Interviewer: The surface this minibinder covers belongs to a head-tail adaptor protein from Eubacteriales, and takes in its N-terminal stretch and neighboring strands.

The target sequence is: MINVAEILYDPDLNQDFTVYRKTGTWTAGRYSETETPLSFTGVILPANAKEINQFPEGDRVTGMMKFFSEREIYVTRSNDEGKGTSDQILWSGHRYRIINVKPYKDYGYYRAFGVYMDGE

The starting binder is: DEDEVRDILLELKDLFRSFFRSKAFRSPHGRRFILSLFFSTLEDILSQIDSGNVDLDSLYALIDEFEEEIEELEDN

Predicted starting complex, target first:
């Protein structure tokens, strides 16, 4: 089928961003999380009003962004292949907590929504 | 069916490439506009495919809408 990934690697269109991945582990009966910085390249766009309104709170959050990546972006997860809270993406000096990911694996990409993390 | 959906997606990509290389859209603002419109149109098409009930006339309308919005911007 068609592969969108070539658009994500176009340097006129993409940019680099850091994904901070939270991974939970159990050691001697204690749960802990580690944060691993990962370098991603993809497309970053603001969410439009229609997209913002799909989420539960009706806040007009001006900081919601879309992240398009060939590499998987994680939401909060447990008991599948691993554990951890959602990825946080550092972009333009601010962290964005990922609240939603849609896998378009047959088309070569993932689309994630992230919200601005105030004071974090 | 599958072949026609693939052709529609290729047409969208070809239109995107054509407009992206146009001098009218070489500014950072123009590039962001085309890129945003491309992914919005693409996701609308993929959402219909994921639903399992594809209406080809609706998909062609999305392509026409993509082209019309870009041409309107070029005229301004």
């Amino acid at each position: 089928m068609i592969n969108v990934a070539e658009i994500l690697y176009d340097p006129d269109l993409n940019q680099d961003f850091t994904v901070y991945r939270k991974t939970g582990t159990w050691t001697a009966g204690r749960y802990s999380e580690t944060e691993t910085p990962l370098s991603f390249t993809g497309v970053i766009l603001p969410a439009n009003a229609k997209e913002i309104n799909q989420f539960p709170e009706g806040d007009r959050v001006t900081g919601m962004m879309k992240f398009f990546s060939e590499r998987e972006i994680y939401v909060t997860r447990s008991n599948d292949e691993g554990k951890g809270t959602s990825d946080q993406i550092l972009w333009s000096g601010h962290r964005y907590r990922i609240i939603n990911v849609k896998p378009y694996k047959d088309y070569g990409y993932y689309r994630a929504f992230g919200v601005y993390m105030d004071g974090e | 069916d599958e072949d026609e959906v693939r052709d529609i997606l290729l047409e969208l990509k070809d239109l995107f490439r054509s407009f992206f290389r146009s001098k009218a859209f070489r500014s950072p603002h123009g590039r962001r506009f085309i890129l945003s419109l491309f992914f919005s149109t693409l996701e609308d098409i993929l959402s219909q495919i994921d639903s399992g009930n594809v209406d080809l006339d609706s998909l062609y309308a999305l392509i026409d809408e993509f082209e019309e919005e870009i041409e309107e911007l070029e005229d301004n």

How do they meet?

Designer: All structures and binding outcomes here come from computation, not measurement. The binder's first helix lies along target Ile2, Glu6, Ile7 and Leu13. Its second crosses a hydrophobic patch including target Val43, Leu45 and Phe68, reaching Tyr104 and Arg111. Each round is compared with the parent, the best design so far.

Interviewer: We begin with p.Arg31Lys + p.Asp50Glu. Binder Arg31 hydrogen-bonds to the backbone of target Asp12, while Asp50 grazes target Lys102 and Tyr104. What happens?

Designer: The pair is predicted to be tolerated, and the parent stays. The longer Glu50 forms a salt bridge with target Lys102 and rests against Tyr104, but Lys31 loses the hydrogen bond. Gain and loss may cancel.

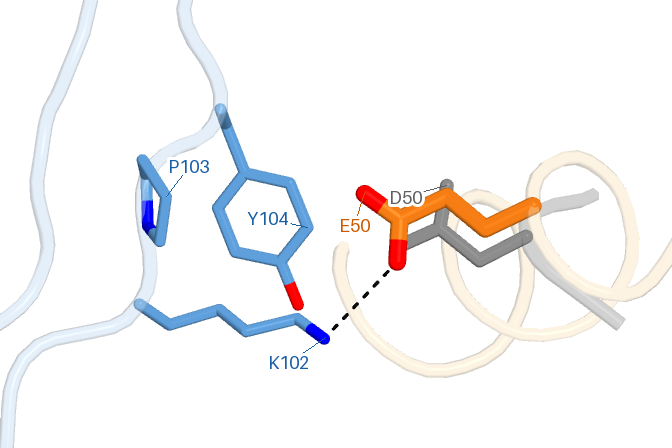
The p.Asp50Glu site near target Lys102 and Tyr104, with the old side chain gray, the new orange and target residues blue. The close-ups each come from a single predicted structure, whose polar contacts are dashed; some don't hold up in repeat predictions, and the text doesn't count them.

Interviewer: What about p.Leu9Gln + p.Ser40Asp + p.Leu46Ile? Binder Leu9 touches target Ile2, Ser40 has no regular partner, and Leu46 meets target Tyr104, Tyr107 and Tyr109.

Designer: This is superior by the score and becomes the parent. Gln9 keeps touching target Ile2 and hydrogen-bonds to its backbone. Asp40 pairs with target Lys66, despite the like-charged Glu51 nearby, while Ile46 gives up Tyr109. The added polar contacts plausibly help, though their contributions cannot be separated.

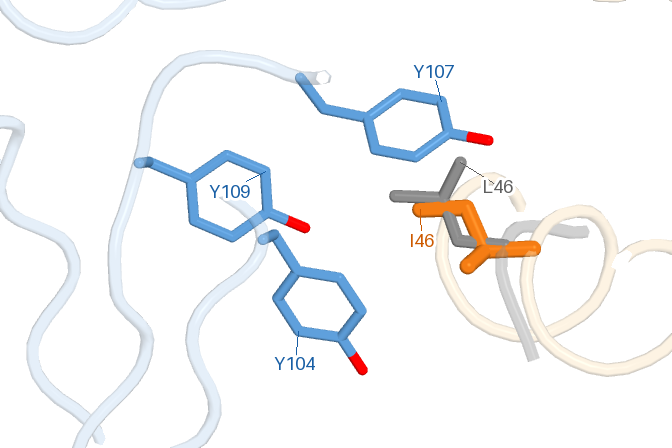
The p.Leu46Ile substitution beside target Tyr104, Tyr107 and Tyr109.

Interviewer: Now p.Phe20Leu + p.Phe39Met + p.Glu43Asp. Binder Phe20 touches target Leu13, and Phe39 sits against target Ile7, Phe68 and Tyr109. Binder Glu43 leans on target Tyr104, hydrogen-bonds to Tyr109 and pairs with Arg111.

Designer: Expect a much weaker binder. Leu20 loses steady contact, Met39 trades target Tyr109 for Leu45, and Asp43 keeps its polar partners but leaves Tyr104. Smaller side chains may cover this surface less well.

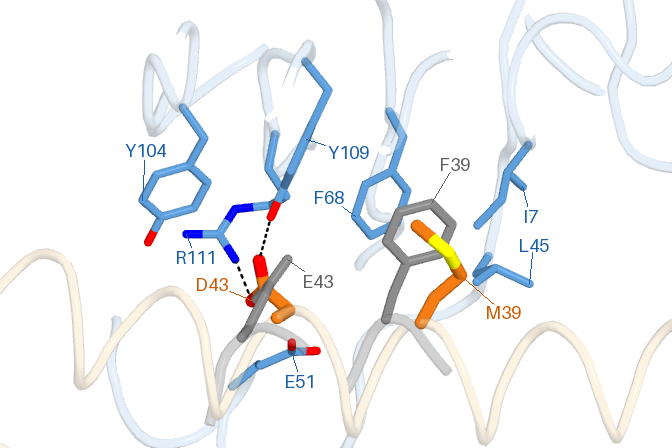
The p.Phe39Met + p.Glu43Asp substitutions with target Ile7, Phe68, Tyr109 and Arg111.

Interviewer: And p.Lys13Gln + p.Phe39Gln? Binder Lys13 touches target Ile2, pairs with Glu6 and hydrogen-bonds to the Asn3 backbone. Binder Phe39 occupies the hydrophobic patch.

Designer: They are predicted to be severely damaging, and no reliable arrangement of the complex emerges. A polar amide probably suits that patch poorly, although the lysine's charge disappears too.

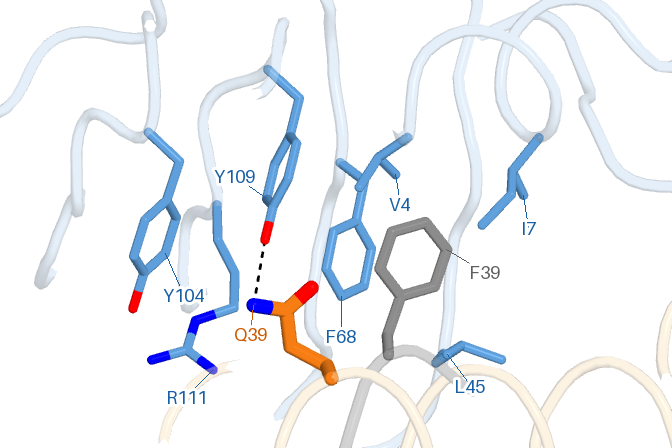
The p.Phe39Gln site among target Ile7, Phe68 and Tyr109.

Interviewer: Consider p.Ser36Leu + p.Glu43Arg. Binder Ser36 lies against target Leu45, and binder Glu43 has its salt bridge to target Arg111.

Designer: The variant is far inferior by the score, and its placement is uncertain. Arginine would put positive charge beside target Arg111, a likely source of repulsion. The bulkier Leu36 could also interfere.

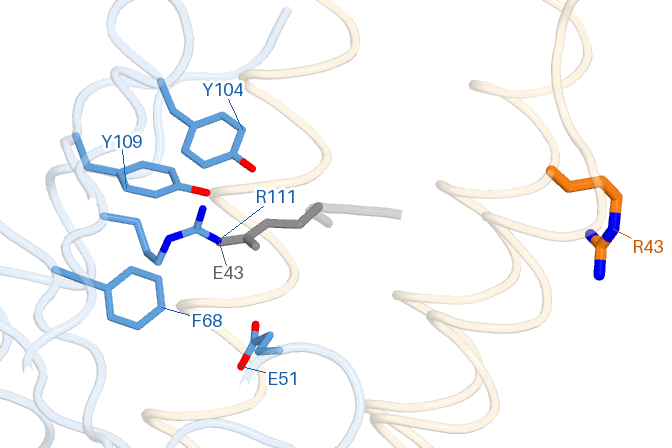
The p.Glu43Arg substitution overlaid on the parent's pose, near target Glu51, Tyr109 and Arg111.

Interviewer: How does p.Arg6Ala + p.Arg31Met fare? Binder Arg6 only brushes target Met1 and Ile2, and Arg31 currently rests on target Leu13.

Designer: It is predicted to be tolerated, without displacing the parent. Ala6 makes no lasting contact, and Met31 lies against target Asp12 and Leu13. Neither positive charge seems essential.

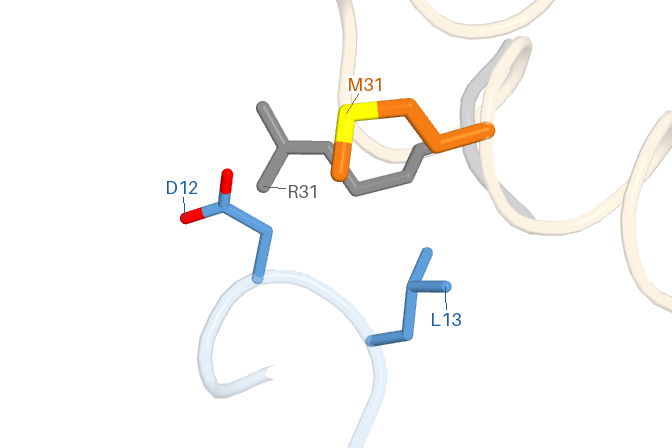
The p.Arg31Met substitution beside target Asp12 and Leu13.

Interviewer: Take p.Arg32Phe + p.Leu42Val. Binder Arg32 contacts target Pro46, and binder Leu42 contacts target Val4.

Designer: The result is expected to be a far weaker binder. Phe32 merely skims target Ile44 and Leu45, and Val42 hardly reaches Val4. Binder Glu43 also loses its hydrogen bond to target Tyr109. Hydrophobicity probably helps only when the shape fits.

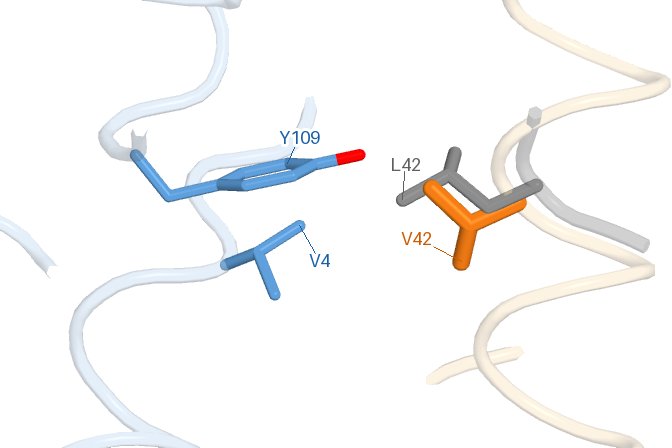
The p.Leu42Val substitution near target Val4 and Tyr109.

Interviewer: What of p.Arg17Tyr + p.Ser51Asn? Binder Arg17 forms a salt bridge with target Glu6, while Ser51 has no consistent partner.

Designer: The score is about level, so the parent remains. Tyr17 hydrogen-bonds to target Glu6, and Asn51 stays unengaged. A neutral donor can apparently stand in for the charge.

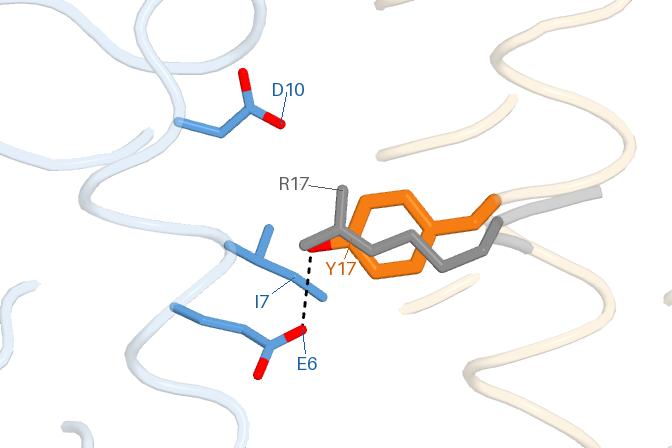
The p.Arg17Tyr substitution with target Glu6, Ile7 and Asp10.

Interviewer: Then comes p.Arg6Thr + p.Glu43Arg + p.Ile46Val. Binder Arg6 grazes the target's N-terminus, Glu43 pairs with target Arg111, and Ile46 touches target Tyr104 and Tyr107.

Designer: This set is predicted to be highly damaging, with no trustworthy docked structure. Arg43 has now accompanied that result with different companions, strengthening the case for charge repulsion, though the smaller Val46 may contribute.

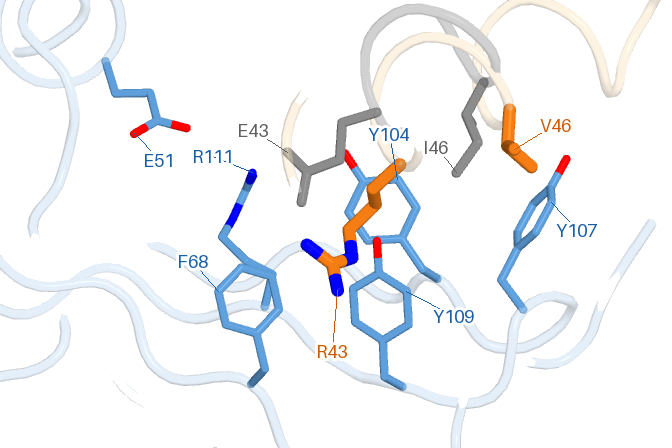
The p.Glu43Arg + p.Ile46Val substitutions overlaid on the parent's pose, near target Tyr104, Tyr107 and Arg111.

Interviewer: And p.Phe39Ile + p.Asp44Trp? Binder Phe39 meets target Ile7, Phe68 and Tyr109, while Asp44 scarcely reaches target Lys50.

Designer: It is greatly inferior by the score, and the binder cannot be placed with confidence. Isoleucine is hydrophobic, but may be a poor substitute for a flat ring among aromatic neighbors. The large Trp44 is another possible cause.

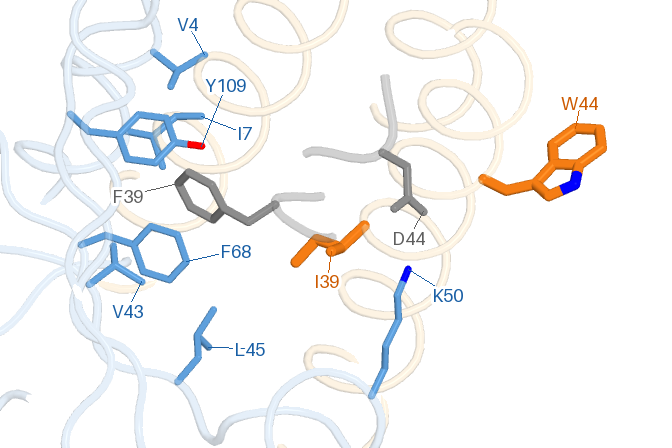
The p.Phe39Ile + p.Asp44Trp substitutions overlaid on the parent's pose, with target Ile7, Lys50, Phe68 and Tyr109.

Interviewer: Now p.Lys13Leu + p.Arg32Ile + p.Glu69Asp. Binder Lys13 engages target Ile2, Asn3 and Glu6, Arg32 touches target Pro46, and Glu69 has no stable target contact.

Designer: The combination is predicted to be advantageous and is carried forward. Binder Leu13 retains only target Ile2, Ile32 keeps Pro46, and Asp69 remains unengaged. Binder Arg31 regains its hydrogen bond to target Asp12. Nonpolar side chains may suit Ile2 and Pro46 better, but with a salt bridge lost, the contacts don't fully explain the gain.

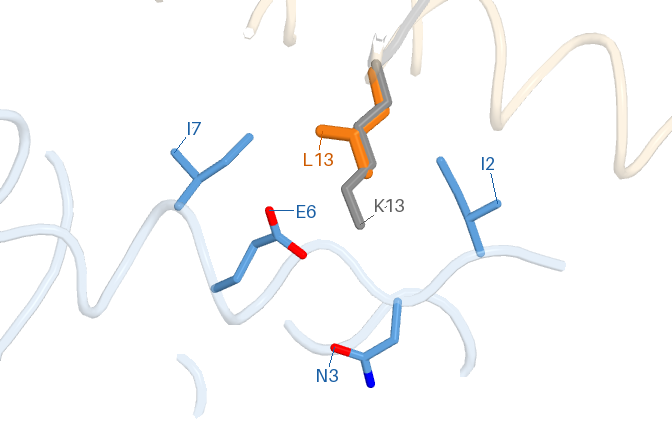
The p.Lys13Leu substitution near target Ile2, Asn3 and Glu6.

Interviewer: What follows from p.Gln9Leu + p.Ile32Ala + p.Asp75Asn? Binder Gln9 touches target Ile2 and hydrogen-bonds to its backbone, Ile32 covers target Pro46, and Asp75 lacks a steady partner.

Designer: A weaker binder is expected. Leu9 still touches target Ile2, but its side chain cannot hydrogen-bond. Ala32 leaves target Pro46 and just brushes Leu45, while Asn75 adds no contact. Either loss could matter.

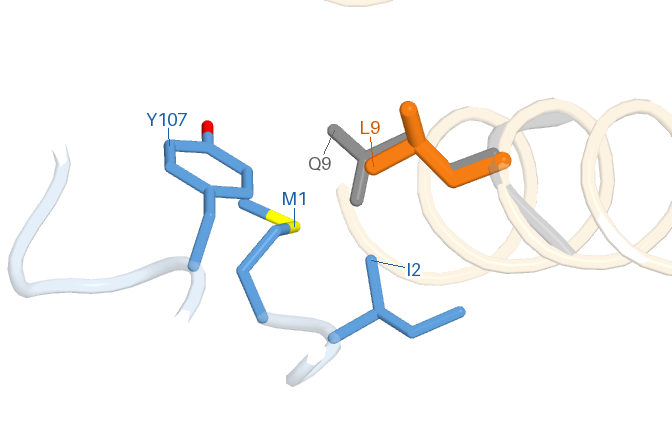
The p.Gln9Leu substitution beside target Met1, Ile2 and Tyr107.

Interviewer: How about p.Phe20Leu + p.Ile32Leu? Binder Phe20 now lies against target Asp12 and Leu13, and Ile32 against target Pro46.

Designer: Both together are predicted to be tolerated, and the parent is kept. Leu20 holds on to target Leu13, while Leu32 shifts to Leu45. This suggests the earlier setback involving Leu20 owed more to binder positions 39 and 43, although that parent differed.

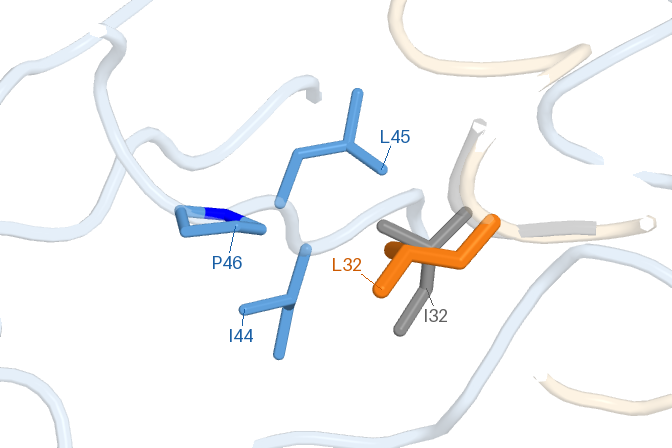
The p.Ile32Leu substitution with target Ile44, Leu45 and Pro46.

Interviewer: Consider p.Phe20Met + p.Ile46Tyr. Binder Phe20 touches target Asp12 and Leu13, and Ile46 touches target Tyr104 and Tyr107.

Designer: This variant is superior by the score and takes over as parent. Met20 keeps target Leu13. Tyr46 retains both target tyrosines and also reaches Met1, while binder Gln9 gains contact with target Met1 and a hydrogen bond to Tyr107. The larger ring plausibly helps fill this corner, though Met20 may share the credit.

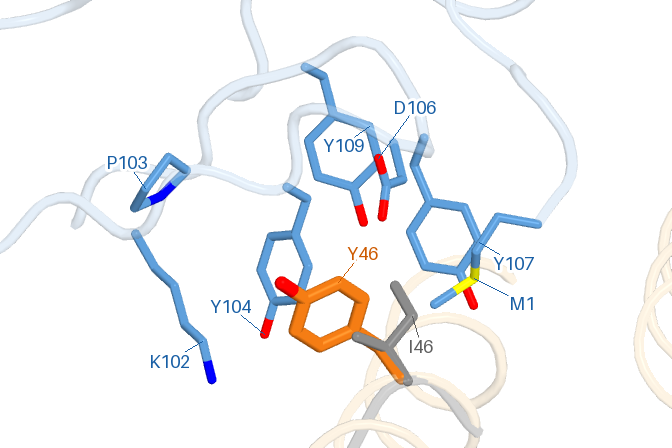
The p.Ile46Tyr substitution among target Met1, Tyr104 and Tyr107.

Interviewer: Then p.Phe16Tyr + p.Arg31Gln + p.Glu43Trp? Binder Phe16 spans target Ile7 and Leu13, Arg31 bonds to the target's Asp12 backbone, and Glu43 engages target Tyr104, Tyr109 and Arg111.

Designer: They are predicted to be strongly damaging. Tyr16 loses target Leu13, which Gln31 touches in place of its hydrogen bond. Trp43 lies against target Tyr104 and Arg111 without the salt bridge or the bond to Tyr109. Since binder position 31 has accepted other replacements, I suspect 16 and 43.

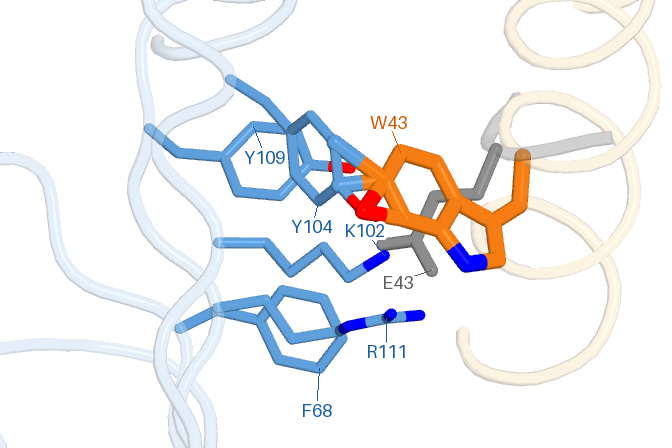
The p.Glu43Trp substitution near target Tyr104, Tyr109 and Arg111.

Interviewer: What about p.Phe16Leu + p.Phe25Tyr + p.Glu43Asp? Binder Phe16 and Phe25 both touch target Leu13, and Glu43 reaches target Tyr104, Tyr109 and Arg111.

Designer: The score is markedly inferior. Leu16 keeps only target Ile7, although Tyr25 adds a hydrogen bond to the Asp12 backbone. Asp43 retains the salt bridge and hydrogen-bonds to target Tyr104, but loses its nonpolar contact there and its bond to Tyr109. Glutamate's length may matter alongside its charge, though Leu16 complicates that reading.

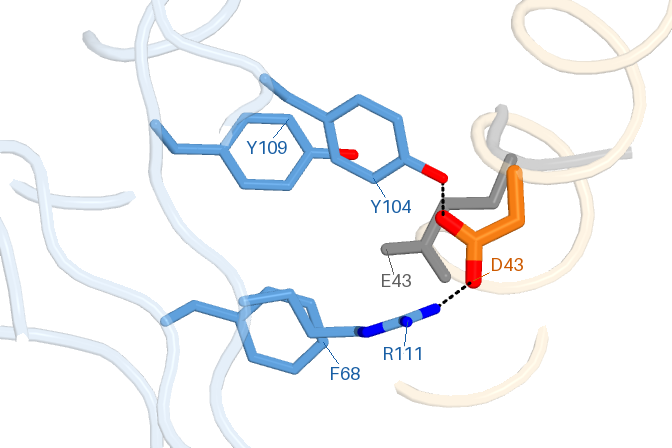
The p.Glu43Asp substitution with target Phe68, Tyr104, Tyr109 and Arg111.

Interviewer: Take p.Met20Tyr + p.Ser36Phe + p.Tyr46Ile. Binder Met20 touches target Leu13, Ser36 skims target Leu45, and Tyr46 meets target Met1, Tyr104 and Tyr107.

Designer: That is expected to be a much weaker binder. Tyr20 adds a hydrogen bond to target Asp12, and Phe36 reaches Pro46 and Asn48. However, Ile46 loses target Met1, and binder Gln9 loses Met1 and Tyr107. Opening that corner probably costs something, and bulk at binder position 36 may disturb the fit.

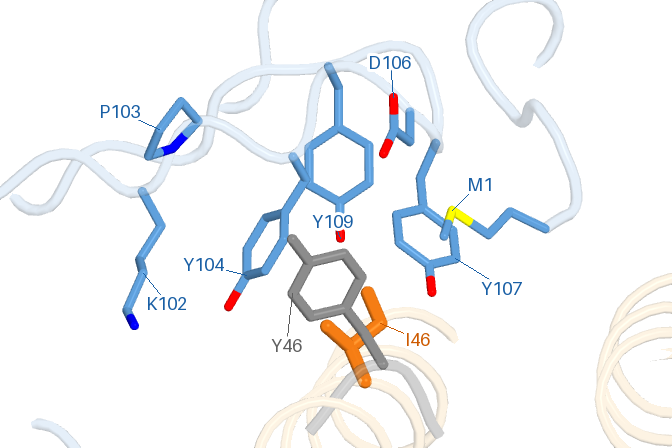
The p.Tyr46Ile substitution beside target Met1, Tyr104 and Tyr107.

Interviewer: And p.Arg17Tyr + p.Arg26Lys + p.Ile49Val? Binder Arg17 pairs with target Glu6, Arg26 has no regular contact, and Ile49 touches target Met1.

Designer: These are predicted to be tolerated, leaving the parent in place. Tyr17 again hydrogen-bonds to target Glu6, Lys26 stays unengaged, and Val49 still reaches Met1. Keeping the same partners probably explains the similar result.

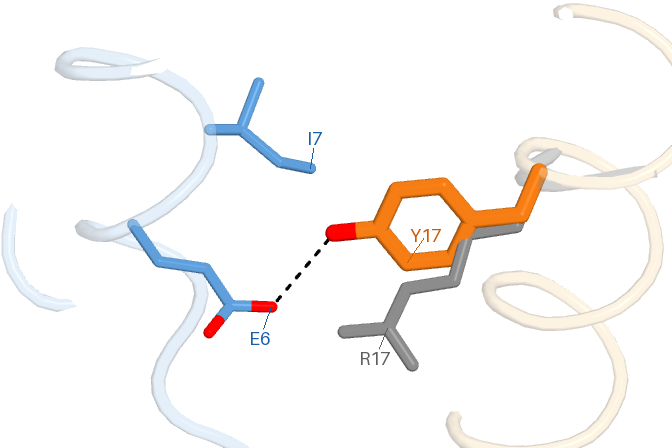
The p.Arg17Tyr substitution near target Glu6 and Ile7.

Interviewer: Which design comes out best?

Designer: The one carrying p.Leu9Gln + p.Lys13Leu + p.Phe20Met + p.Arg32Ile + p.Ser40Asp + p.Leu46Tyr + p.Glu69Asp. It is expected to be a far stronger binder than the start, and its interface is predicted with confidence.

Its sequence is: DEDEVRDIQLELLDLFRSFMRSKAFRSPHGRIFILSLFFDTLEDIYSQIDSGNVDLDSLYALIDEFEEDIEELEDN

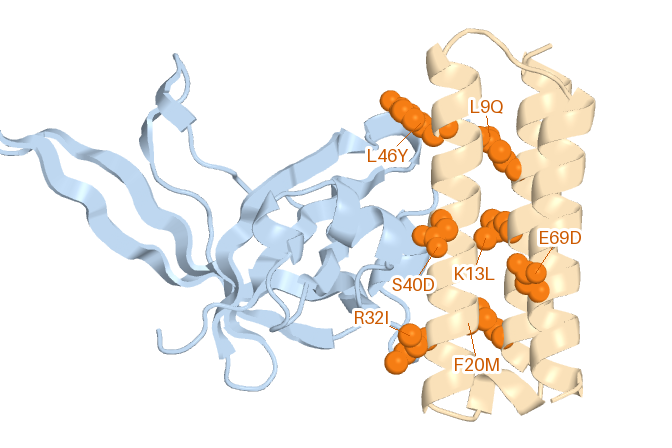
The whole final complex, with the target pale blue, the binder pale orange and side chains that differ from the start as orange spheres.

Interviewer: So what does this target want from a binder?

Designer: The predictions favor a hydrophobic center with well-placed polar contacts around it, though every round combines substitutions, so individual preferences are inferred. Binder Phe39 covers the patch around target Ile7 and Phe68, Phe16 spans Ile7 and Leu13, and Leu42 reaches Val4. Binder Glu43 supplies both the charge for target Arg111 and the length to lie against Tyr104.

Toward the edges, they favor binder Tyr46 between target Met1 and the tyrosines, Gln9 bonding to the target backbone, and Asp40 near target Lys66. Medium-sized nonpolar side chains suit binder positions 13, 20 and 32, while 6, 17 and 31 allow some variety. They argue against removing the ring at binder position 39, altering Phe16, shortening Leu42 or enlarging Ser36, and against shortening Glu43 or removing or reversing its charge.